# Side-chain replacements in a minibinder against a cyanobacterial cyclase

The binder covers a largely hydrophobic surface on a cyclase from Cyanobacteriota, formed by several strands, their neighboring loops and a helix bearing both nonpolar and polar side chains. All structures and binding effects described here are computed rather than measured.

Target sequence: MVSSGLLSQQPPTLLSRVSERSHTQHEDNVLRQGGVLVNTYSHGLSGGAVIAKIYVKASRQDLWPKLTNYSRWVDYFPNITRSDVIASSKNFHRLYQVGRKAFLAIAAQVEIYLKVYEQSYRSIQFRLEKGTFKDFGADLTLQDWQDGTLLTYTVQATPLIPVPGFLIEQGMRQDLPGNMKHLRSMLCQ

Starting binder sequence: SLPFTAFFYAMLYALNPEVFDRALKEKDEELFADLAEKWIRKNGSPKTREEIRAEAKKLHEILVKAA

In silico complex, binder last:
């Protein structure tokens, strides 16, 4: 039996079974028209998960250097106010991010330290080192699709404050369409 | 990449779970807006009372429809 040690150099993909399922014709039409597919899932009692998909009319080769320029994520996501690569190694980067919802002007901030694992031109995996979460993980995958790229963004998180998971799922469902559309607009500049 | 609306719901729920639940169950947007205003005043905001309440009512409508 071939050792699985080679497969352990990157974290497991989040929700891979559901994120990789085939689309219905309606879903394909939504994506082709520039819409966002959003599905939410349970994650324990007090957490939630979301898978969001958007079509970007650019190649993976064009998108990859933009997406791996982590300091630009403050431009890509309105609620990210800092995004600093604080260390790099051959296996992963360490990334510090600060987030805040500017519309509500909430005094509280979310801080997060992430290990970032790259599979060139295919995926970026973010895993929590420490921060304002009980747990957190995110995957961004790139797949050739139509004349461009299908971006799939998966987030799984549990807040420190135990609340009904329904609220976390609904917050994710409400945030992701706009976030993904804004990301696309920035990637296409 | 962070789900800040989820964070906002968590903070409002933690402030008063009973009022939060009642506002959803009874579809009471004014009660939900009262809760949001109280939380934001406690934590500070440059937004007007009217702006805070309008945003809260939009969020309440979405939550009620999803429930």
């Amino acid at each position: 039996m071939v050792s699985s040690g080679l497969l352990s150099q990157q974290p497991p993909t989040l929700l891979s079974r559901v994120s990789e399922r085939s689309h219905t014709q309606h879903e394909d039409n939504v994506l082709r028209q520039g819409g966002v597919l959003v599905n939410t899932y349970s994650h324990g009692l007090s957490g939630g998960a979301v898978i969001a998909k958007i079509y970007v009319k650019a190649s993976r080769q064009d998108l990859w250097p933009k997406l791996t320029n982590y300091s630009r994520w403050v431009d890509y996501f309105p609620n990210i106010t800092r995004s600093d690569v604080i260390a790099s190694s051959k296996n992963f980067h360490r990334l510090y991010q600060v987030g805040r919802k500017a519309f509500l002007a909430i005094a509280a901030q979310v801080e997060i330290y992430l290990k970032v694992y790259e599979q060139s031109y295919r995926s970026i995996q973010f895993r929590l080192e420490k921060g304002t979460f009980k747990d957190f993980g995110a995957d961004l995958t790139l797949q050739d699709w139509q004349d461009g790229t299908l971006l799939t963004y998966t987030v799984q998180a549990t807040p420190l404050i135990p609340v009904p998971g329904f609220l976390i799922e609904q917050g994710m469902r409400q945030d992701l369409p706009g976030n993904m559309k804004h990301l696309r607009s920035m990637l296409c500049q | 990449s962070l789900p800040f609306t989820a964070f906002f719901y968590a903070m409002l729920y933690a402030l008063n779970p009973e009022v939060f639940d009642r506002a959803l169950k009874e579809k009471d947007e004014e009660l939900f807006a009262d809760l949001a205003e109280k939380w934001i005043r406690k934590n500070g905001s440059p937004k007007t009372r009217e702006e805070i309440r309008a945003e809260a009512k939009k969020l309440h409508e979405i939550l009620v429809k999803a429930a």

The binder has 67 residues and four helices. Its N-terminus and helix 1 make most of the contacts, while helix 4 also lies against the target's helix.

Design 1. S1M/F4P/T5S/Y9L alters the N-terminus and helix 1. In the starting binder, S1 touches target Y153, F4 lies against target N79, G99, R100, K101 and V110, and T5 and Y9 hydrogen-bond to target D175 and Q174, respectively. The set is a predicted loss for binding. M1 shifts to the strand around target V98 and S5 keeps its hydrogen bonds, but P4 retains only target N79 and L9 hardly reaches the target. Proline has no backbone NH, which probably explains the lost bond from position 4 to target D175.

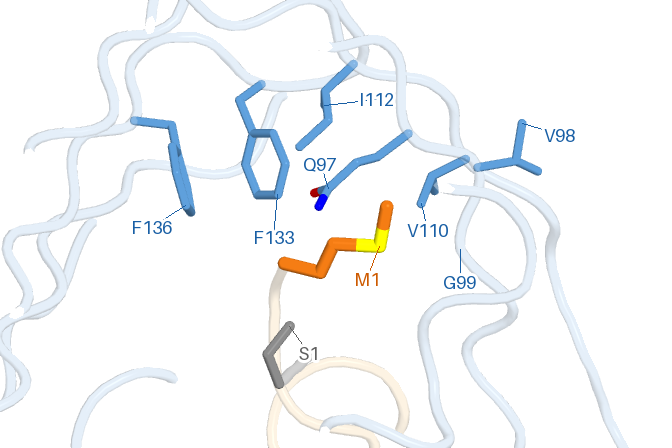
S1M near target Q97, V98, G99 and V110, with the old binder laid onto the new pose, the old side chain gray, the new one orange and target residues blue. Only one of the repeated predictions is pictured each time, with dashes for its possible hydrogen bonds; some don't hold up in repeat predictions, and the text doesn't count them.

Design 2. M11V shortens a helix 1 residue that rests on target I161. Compared with the starting binder, it is predicted to preserve affinity. V11 has no stable target contact, suggesting that the methionine contributes little. The replacement is not kept.

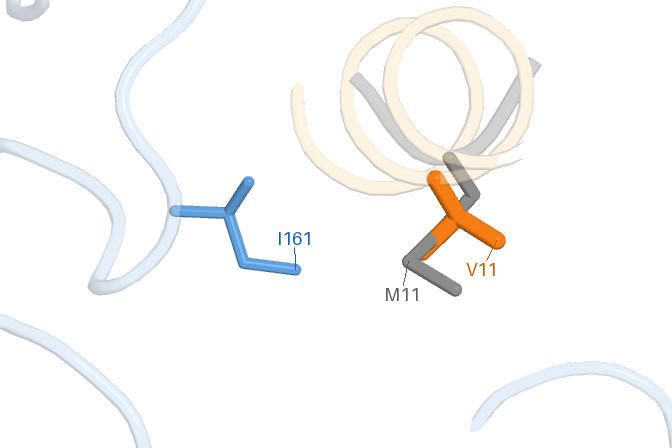
M11V beside target I161.

Design 3. F4M replaces the ring lying against target N79, V110 and the G99 to K101 strand. Afterward, the binder is expected to hold the target more tightly than the starting binder does. M4 keeps those partners and the backbone hydrogen bond to target D175, so its flexible chain may simply fit the site better than a rigid ring. F4M is carried forward.

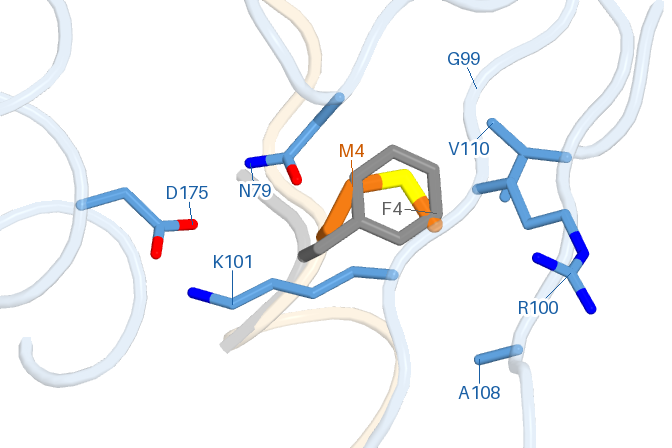
F4M among target N79, G99, R100, K101, V110 and D175.

Design 4. S1M/A10T changes a serine that now touches target F77 and Y153 and hydrogen-bonds to target N179, plus a helix 1 alanine facing target P159 and V163. Versus the best design so far, it is predicted to bind about equally well. M1 loses the side-chain hydrogen bond but keeps a backbone bond to target Y153, and T10 keeps alanine's partners. Both sites seem to have some room, though neither replacement is retained.

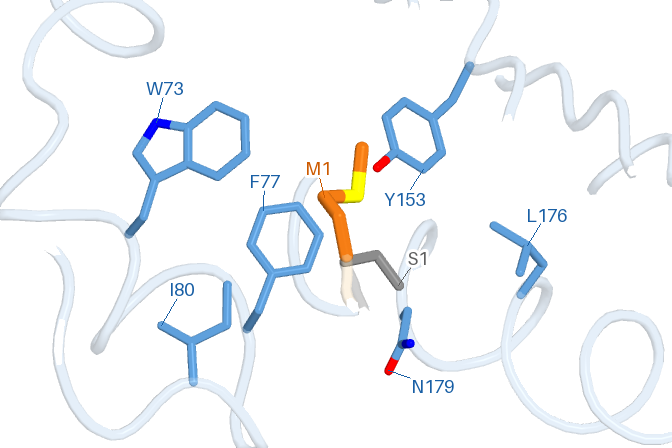
S1M near target F77, Y153 and N179.

Design 5. A36V/A67Q enlarges a helix 3 alanine that grazes target L104 and the C-terminal alanine on target F166. The modeled complex suggests that the pair tightens binding. V36 and Q67 keep the same partners, while binder S1 gains packing on target N179 and binder I62 on target Q170. The contacts neither explain the gain clearly nor single out one replacement. Both are carried forward.

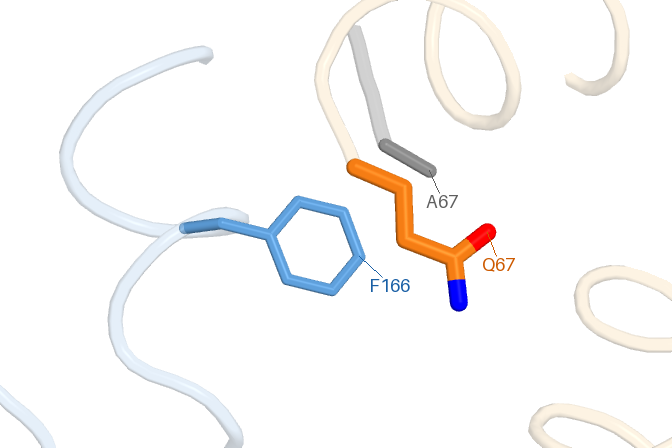
A67Q beside target F166.

Design 6. A14I/L24Y/N43H/I62N changes one residue in each helix, touching target I161, F166, I106 and Q170, respectively. The combination is a large predicted loss for binding. I14 adds target V163, N62 shifts to target Q174, and the other two keep their partners. Crowding at position 14 or lost hydrophobic packing at 62 could be responsible.

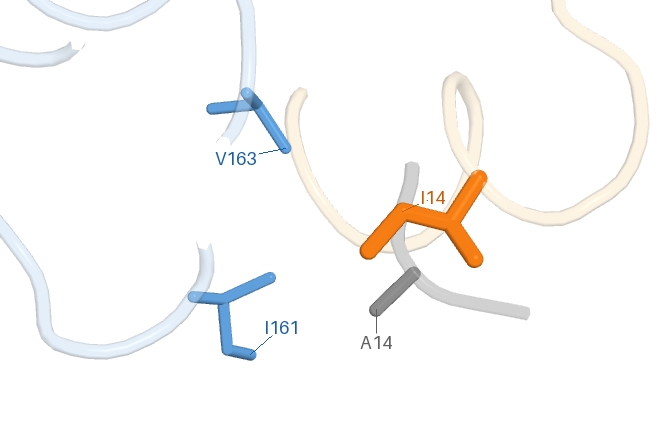
A14I beside target I161 and V163.

Design 7. A10V adds two methyl groups to the alanine facing target P159 and V163. Compared with the best design so far, it is predicted to preserve affinity. V10 also reaches target I161, so this loop apparently accepts a small branched side chain without rewarding it. The binder keeps A10.

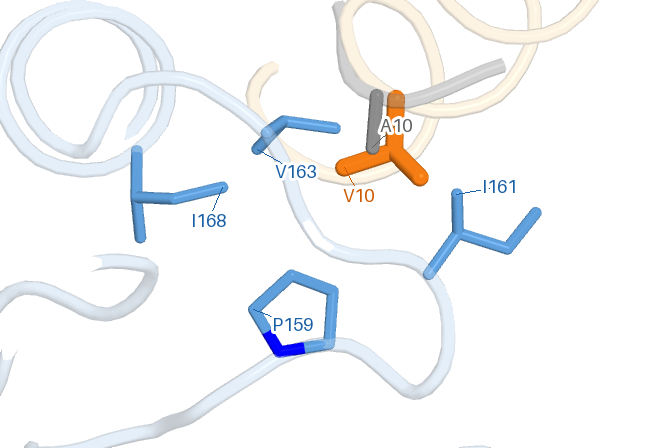
A10V near target P159, I161, V163 and I168.

Design 8. Y13M/I62T replaces a helix 1 tyrosine spanning target V163, P164 and L167 and a helix 4 isoleucine on target Q170. Afterward, the binder is expected to hold on much more loosely than the best design so far. M13 no longer reaches target L167, although T62 retains its partner. Losing the broad ring may matter, as may a second polar replacement at position 62.

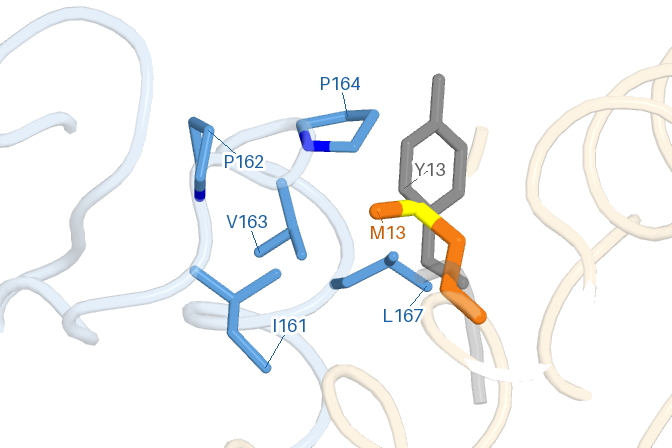
Y13M near target V163, P164 and L167.

Design 9. L59F/Q67F puts rings at a helix 4 position touching target F103 and at the C-terminus on target F166. Versus the best design so far, the pair is predicted to bind far worse. Both rings keep those partners, but binder Y9 loses its packing on target L167 and Q170. The added bulk may disturb how helix 1 sits.

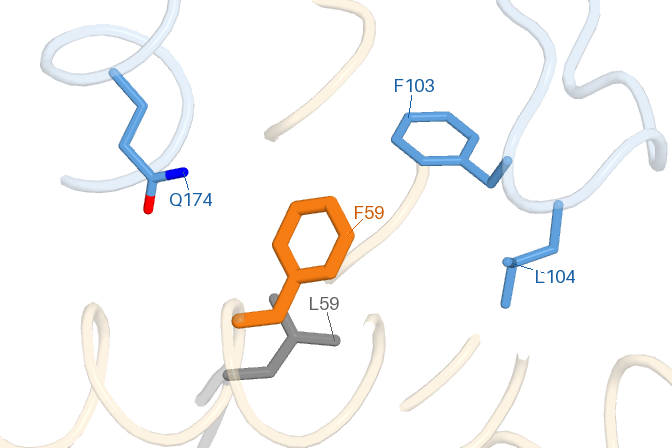
L59F near target F103, L104 and Q174.

Design 10. P3A/A66E changes the proline before helix 1, nestled among target F133, F136 and M172, and a helix 4 alanine on target Q170. The modeled complex suggests that this greatly loosens binding. A3 loses both aromatic partners, while E66 stays on target Q170. Proline's shape and rigidity may be important, although the new charge could also contribute.

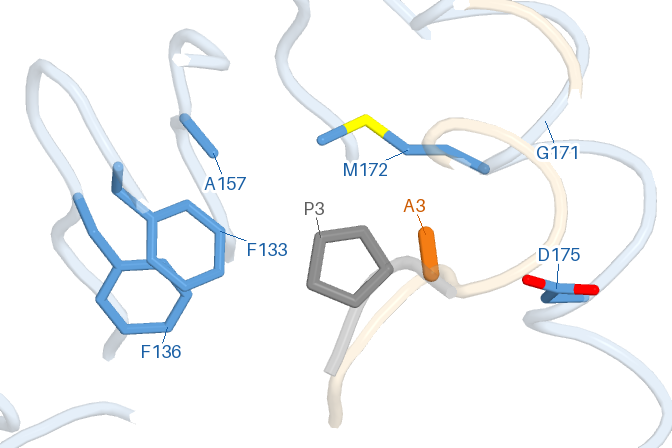
P3A among target F133, F136 and M172.

Design 11. P3W/F7L/A14I/A66H changes the same proline, along with F7 on target A108, V110 and T132, A14 on target I161, and A66 on target Q170. The set is a large computed loss for binding. W3 loses target M172, L7 keeps only target V110, and binder S1 loses its packing on target F77 and its backbone bond to target Y153. A bulky tryptophan plausibly displaces the N-terminus, but its effect is not isolated.

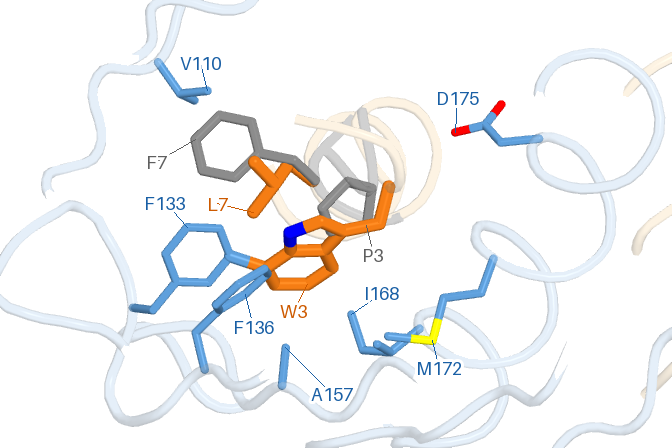
P3W and F7L near target V110, F133, F136 and M172.

Design 12. T5V/Y9T/A10D/L59Y alters T5, hydrogen-bonded to target K101 and D175, and Y9, bonded to target Q174, plus A10 on target P159 and V163 and L59 on target F103. Compared with the best design so far, it is predicted to reduce affinity sharply. The model cannot place this binder reliably, so its contacts are unknown. Removing the hydroxyl at position 5 and pressing a charge against a nonpolar loop are both plausible costs.

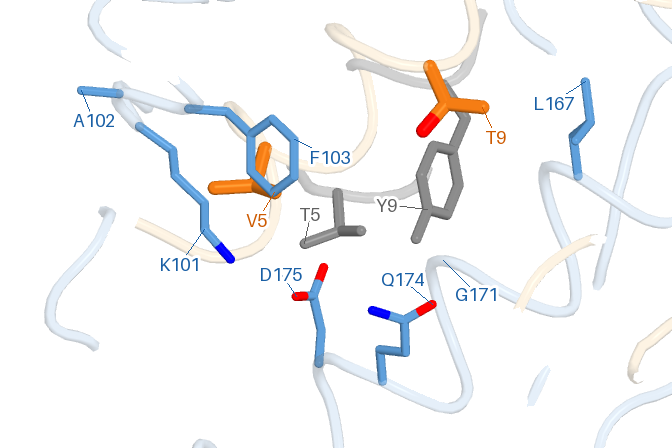
T5V and Y9T laid onto the earlier design's pose, near target K101, G171, Q174 and D175.

Design 13. Y9I changes only the tyrosine that lies along target L167, Q170, G171 and Q174 and hydrogen-bonds to the last. Afterward, the binder is expected to grip far more loosely than the best design so far. I9 touches just target L167. Target G171 has no side chain and probably leaves a flat patch that tyrosine covers and a shorter aliphatic residue cannot, consistent with L9's sparse contact in design 1.

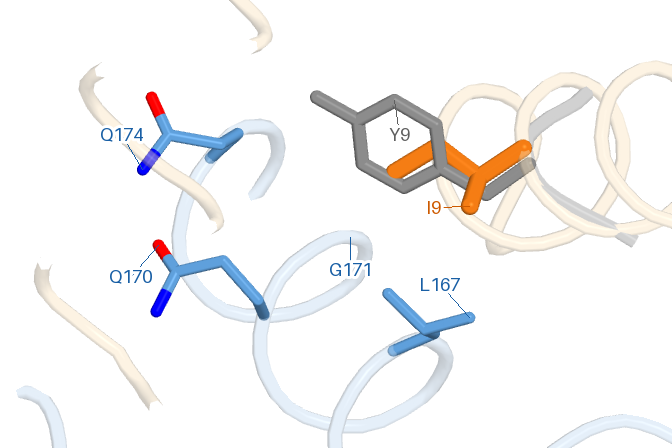
Y9I beside target L167, Q170, G171 and Q174.

Design 14. A6R/F8Y/A10L/L63E changes A6 on target I168 and G171, F8 on target F103, A10 on target P159 and V163, and L63 on target L167. Versus the best design so far, it is predicted to bind much worse. No dependable arrangement of the complex emerges. Arginine and leucine may overfill the alanine sites, and glutamate likely suits target L167 poorly.

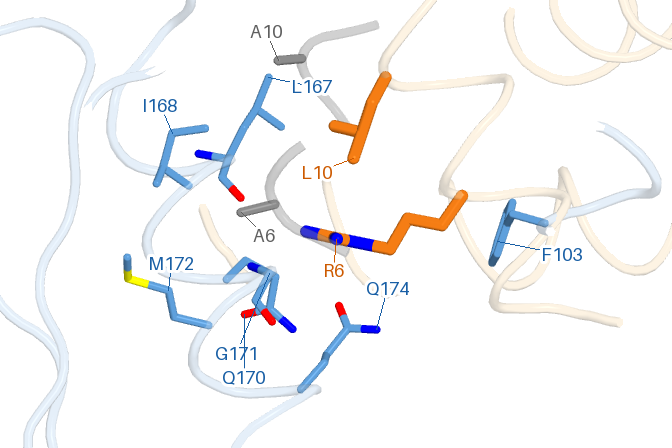
A6R and A10L laid onto the earlier design's pose, near target L167, I168, G171 and M172.

Design 15. F7L/A10V/I40A/K47L changes F7 on target A108, V110 and T132, A10 on target P159 and V163, helix 3's I40 on target L104 and I106, and a loop lysine with no lasting target contact. The modeled complex suggests that the set tightens binding. L7 and A40 touch less, but V10 adds target I161, L47 meets target L104, and binder F8 gains target K101, A102 and A108. Since A10V alone is neutral in the predictions, the gain probably involves the other replacements, perhaps through L47's hydrophobic contact or a reseated F8. All four are carried forward.

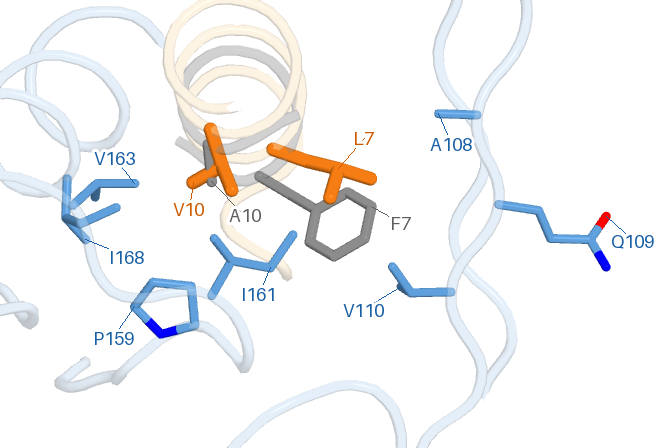
A10V and F7L near target A108, V110, P159, I161 and V163.

Design 16. A6G/F8V/Y9W/I62A alters A6 on target I168, F8 on target K101 to F103 and A108, Y9 on target L167, Q170 and G171, and I62 on target Q170 and Q174. It is a large predicted loss for binding. G6 and A62 make only glancing contact, V8 loses target A102 and A108, and W9 trades target L167 for Q174. The smaller side chains probably leave gaps, and glycine may also destabilize helix 1.

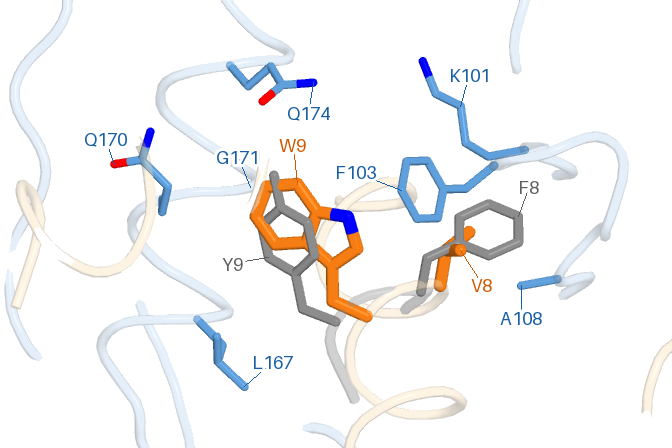
Y9W and F8V near target K101, F103, A108, L167, Q170 and Q174.

Design 17. W39F shrinks a helix 3 ring resting on target F103, L104 and I106. Compared with the best design so far, it is predicted to preserve affinity. F39 loses target L104 but keeps the other two, and binder L47 adds target A105, so a smaller ring appears sufficient. The replacement is not kept.

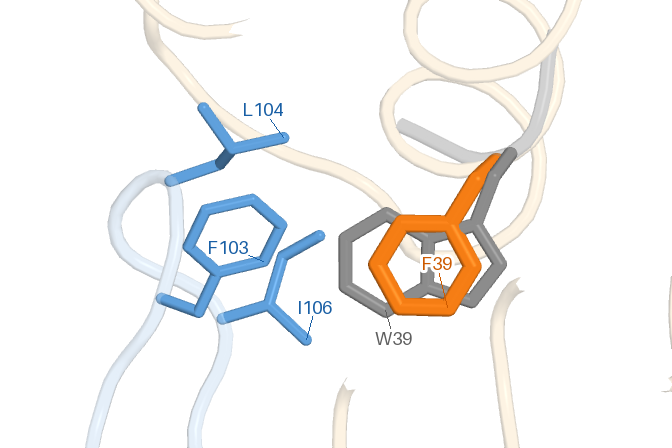
W39F beside target F103, L104 and I106.

The best overall is design 15, which carries F4M/F7L/A10V/A36V/I40A/K47L/A67Q. Its interface is modeled with confidence, and it is predicted to bind far better than the starting binder.

Final binder sequence: SLPMTALFYVMLYALNPEVFDRALKEKDEELFADLVEKWARKNGSPLTREEIRAEAKKLHEILVKAQ

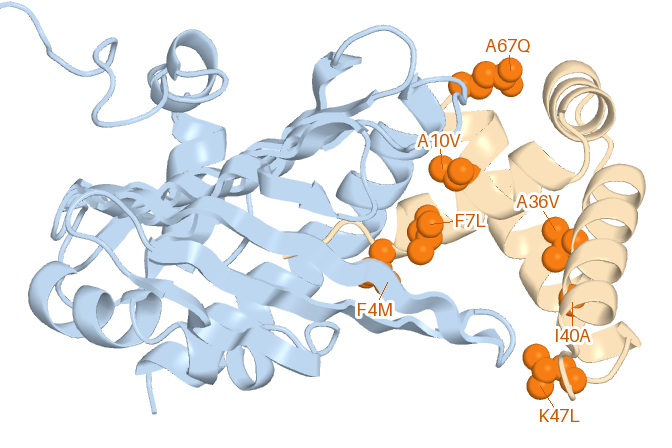
The final complex, with the target pale blue, the binder pale orange and side chains that differ from the start as orange spheres.

Against this target, the predictions favor an interface carried by the binder's N-terminus and helix 1. The clearest preferences are for methionine over phenylalanine at position 4, against the target's strands, and tyrosine over isoleucine at 9, across target G171. Contacts and combined replacements point more tentatively to proline at 3, a hydroxyl at 5 for target D175, alanine at 6 and 14, and aromatic rings at 8 and 13. Binder position 10 accepts alanine, threonine or valine, while 11 and 39 tolerate somewhat smaller hydrophobic residues.

Around this core, the favored binder covers the target's F103 to I106 stretch with nonpolar side chains at 39 and 47 and keeps 62 and 63 aliphatic against the target's helix. Although these changes are tested only in combination, the predictions argue against proline at binder position 4, charges at 6, 10, 63 or 66, polar residues at 62, and large rings at 3 or 59.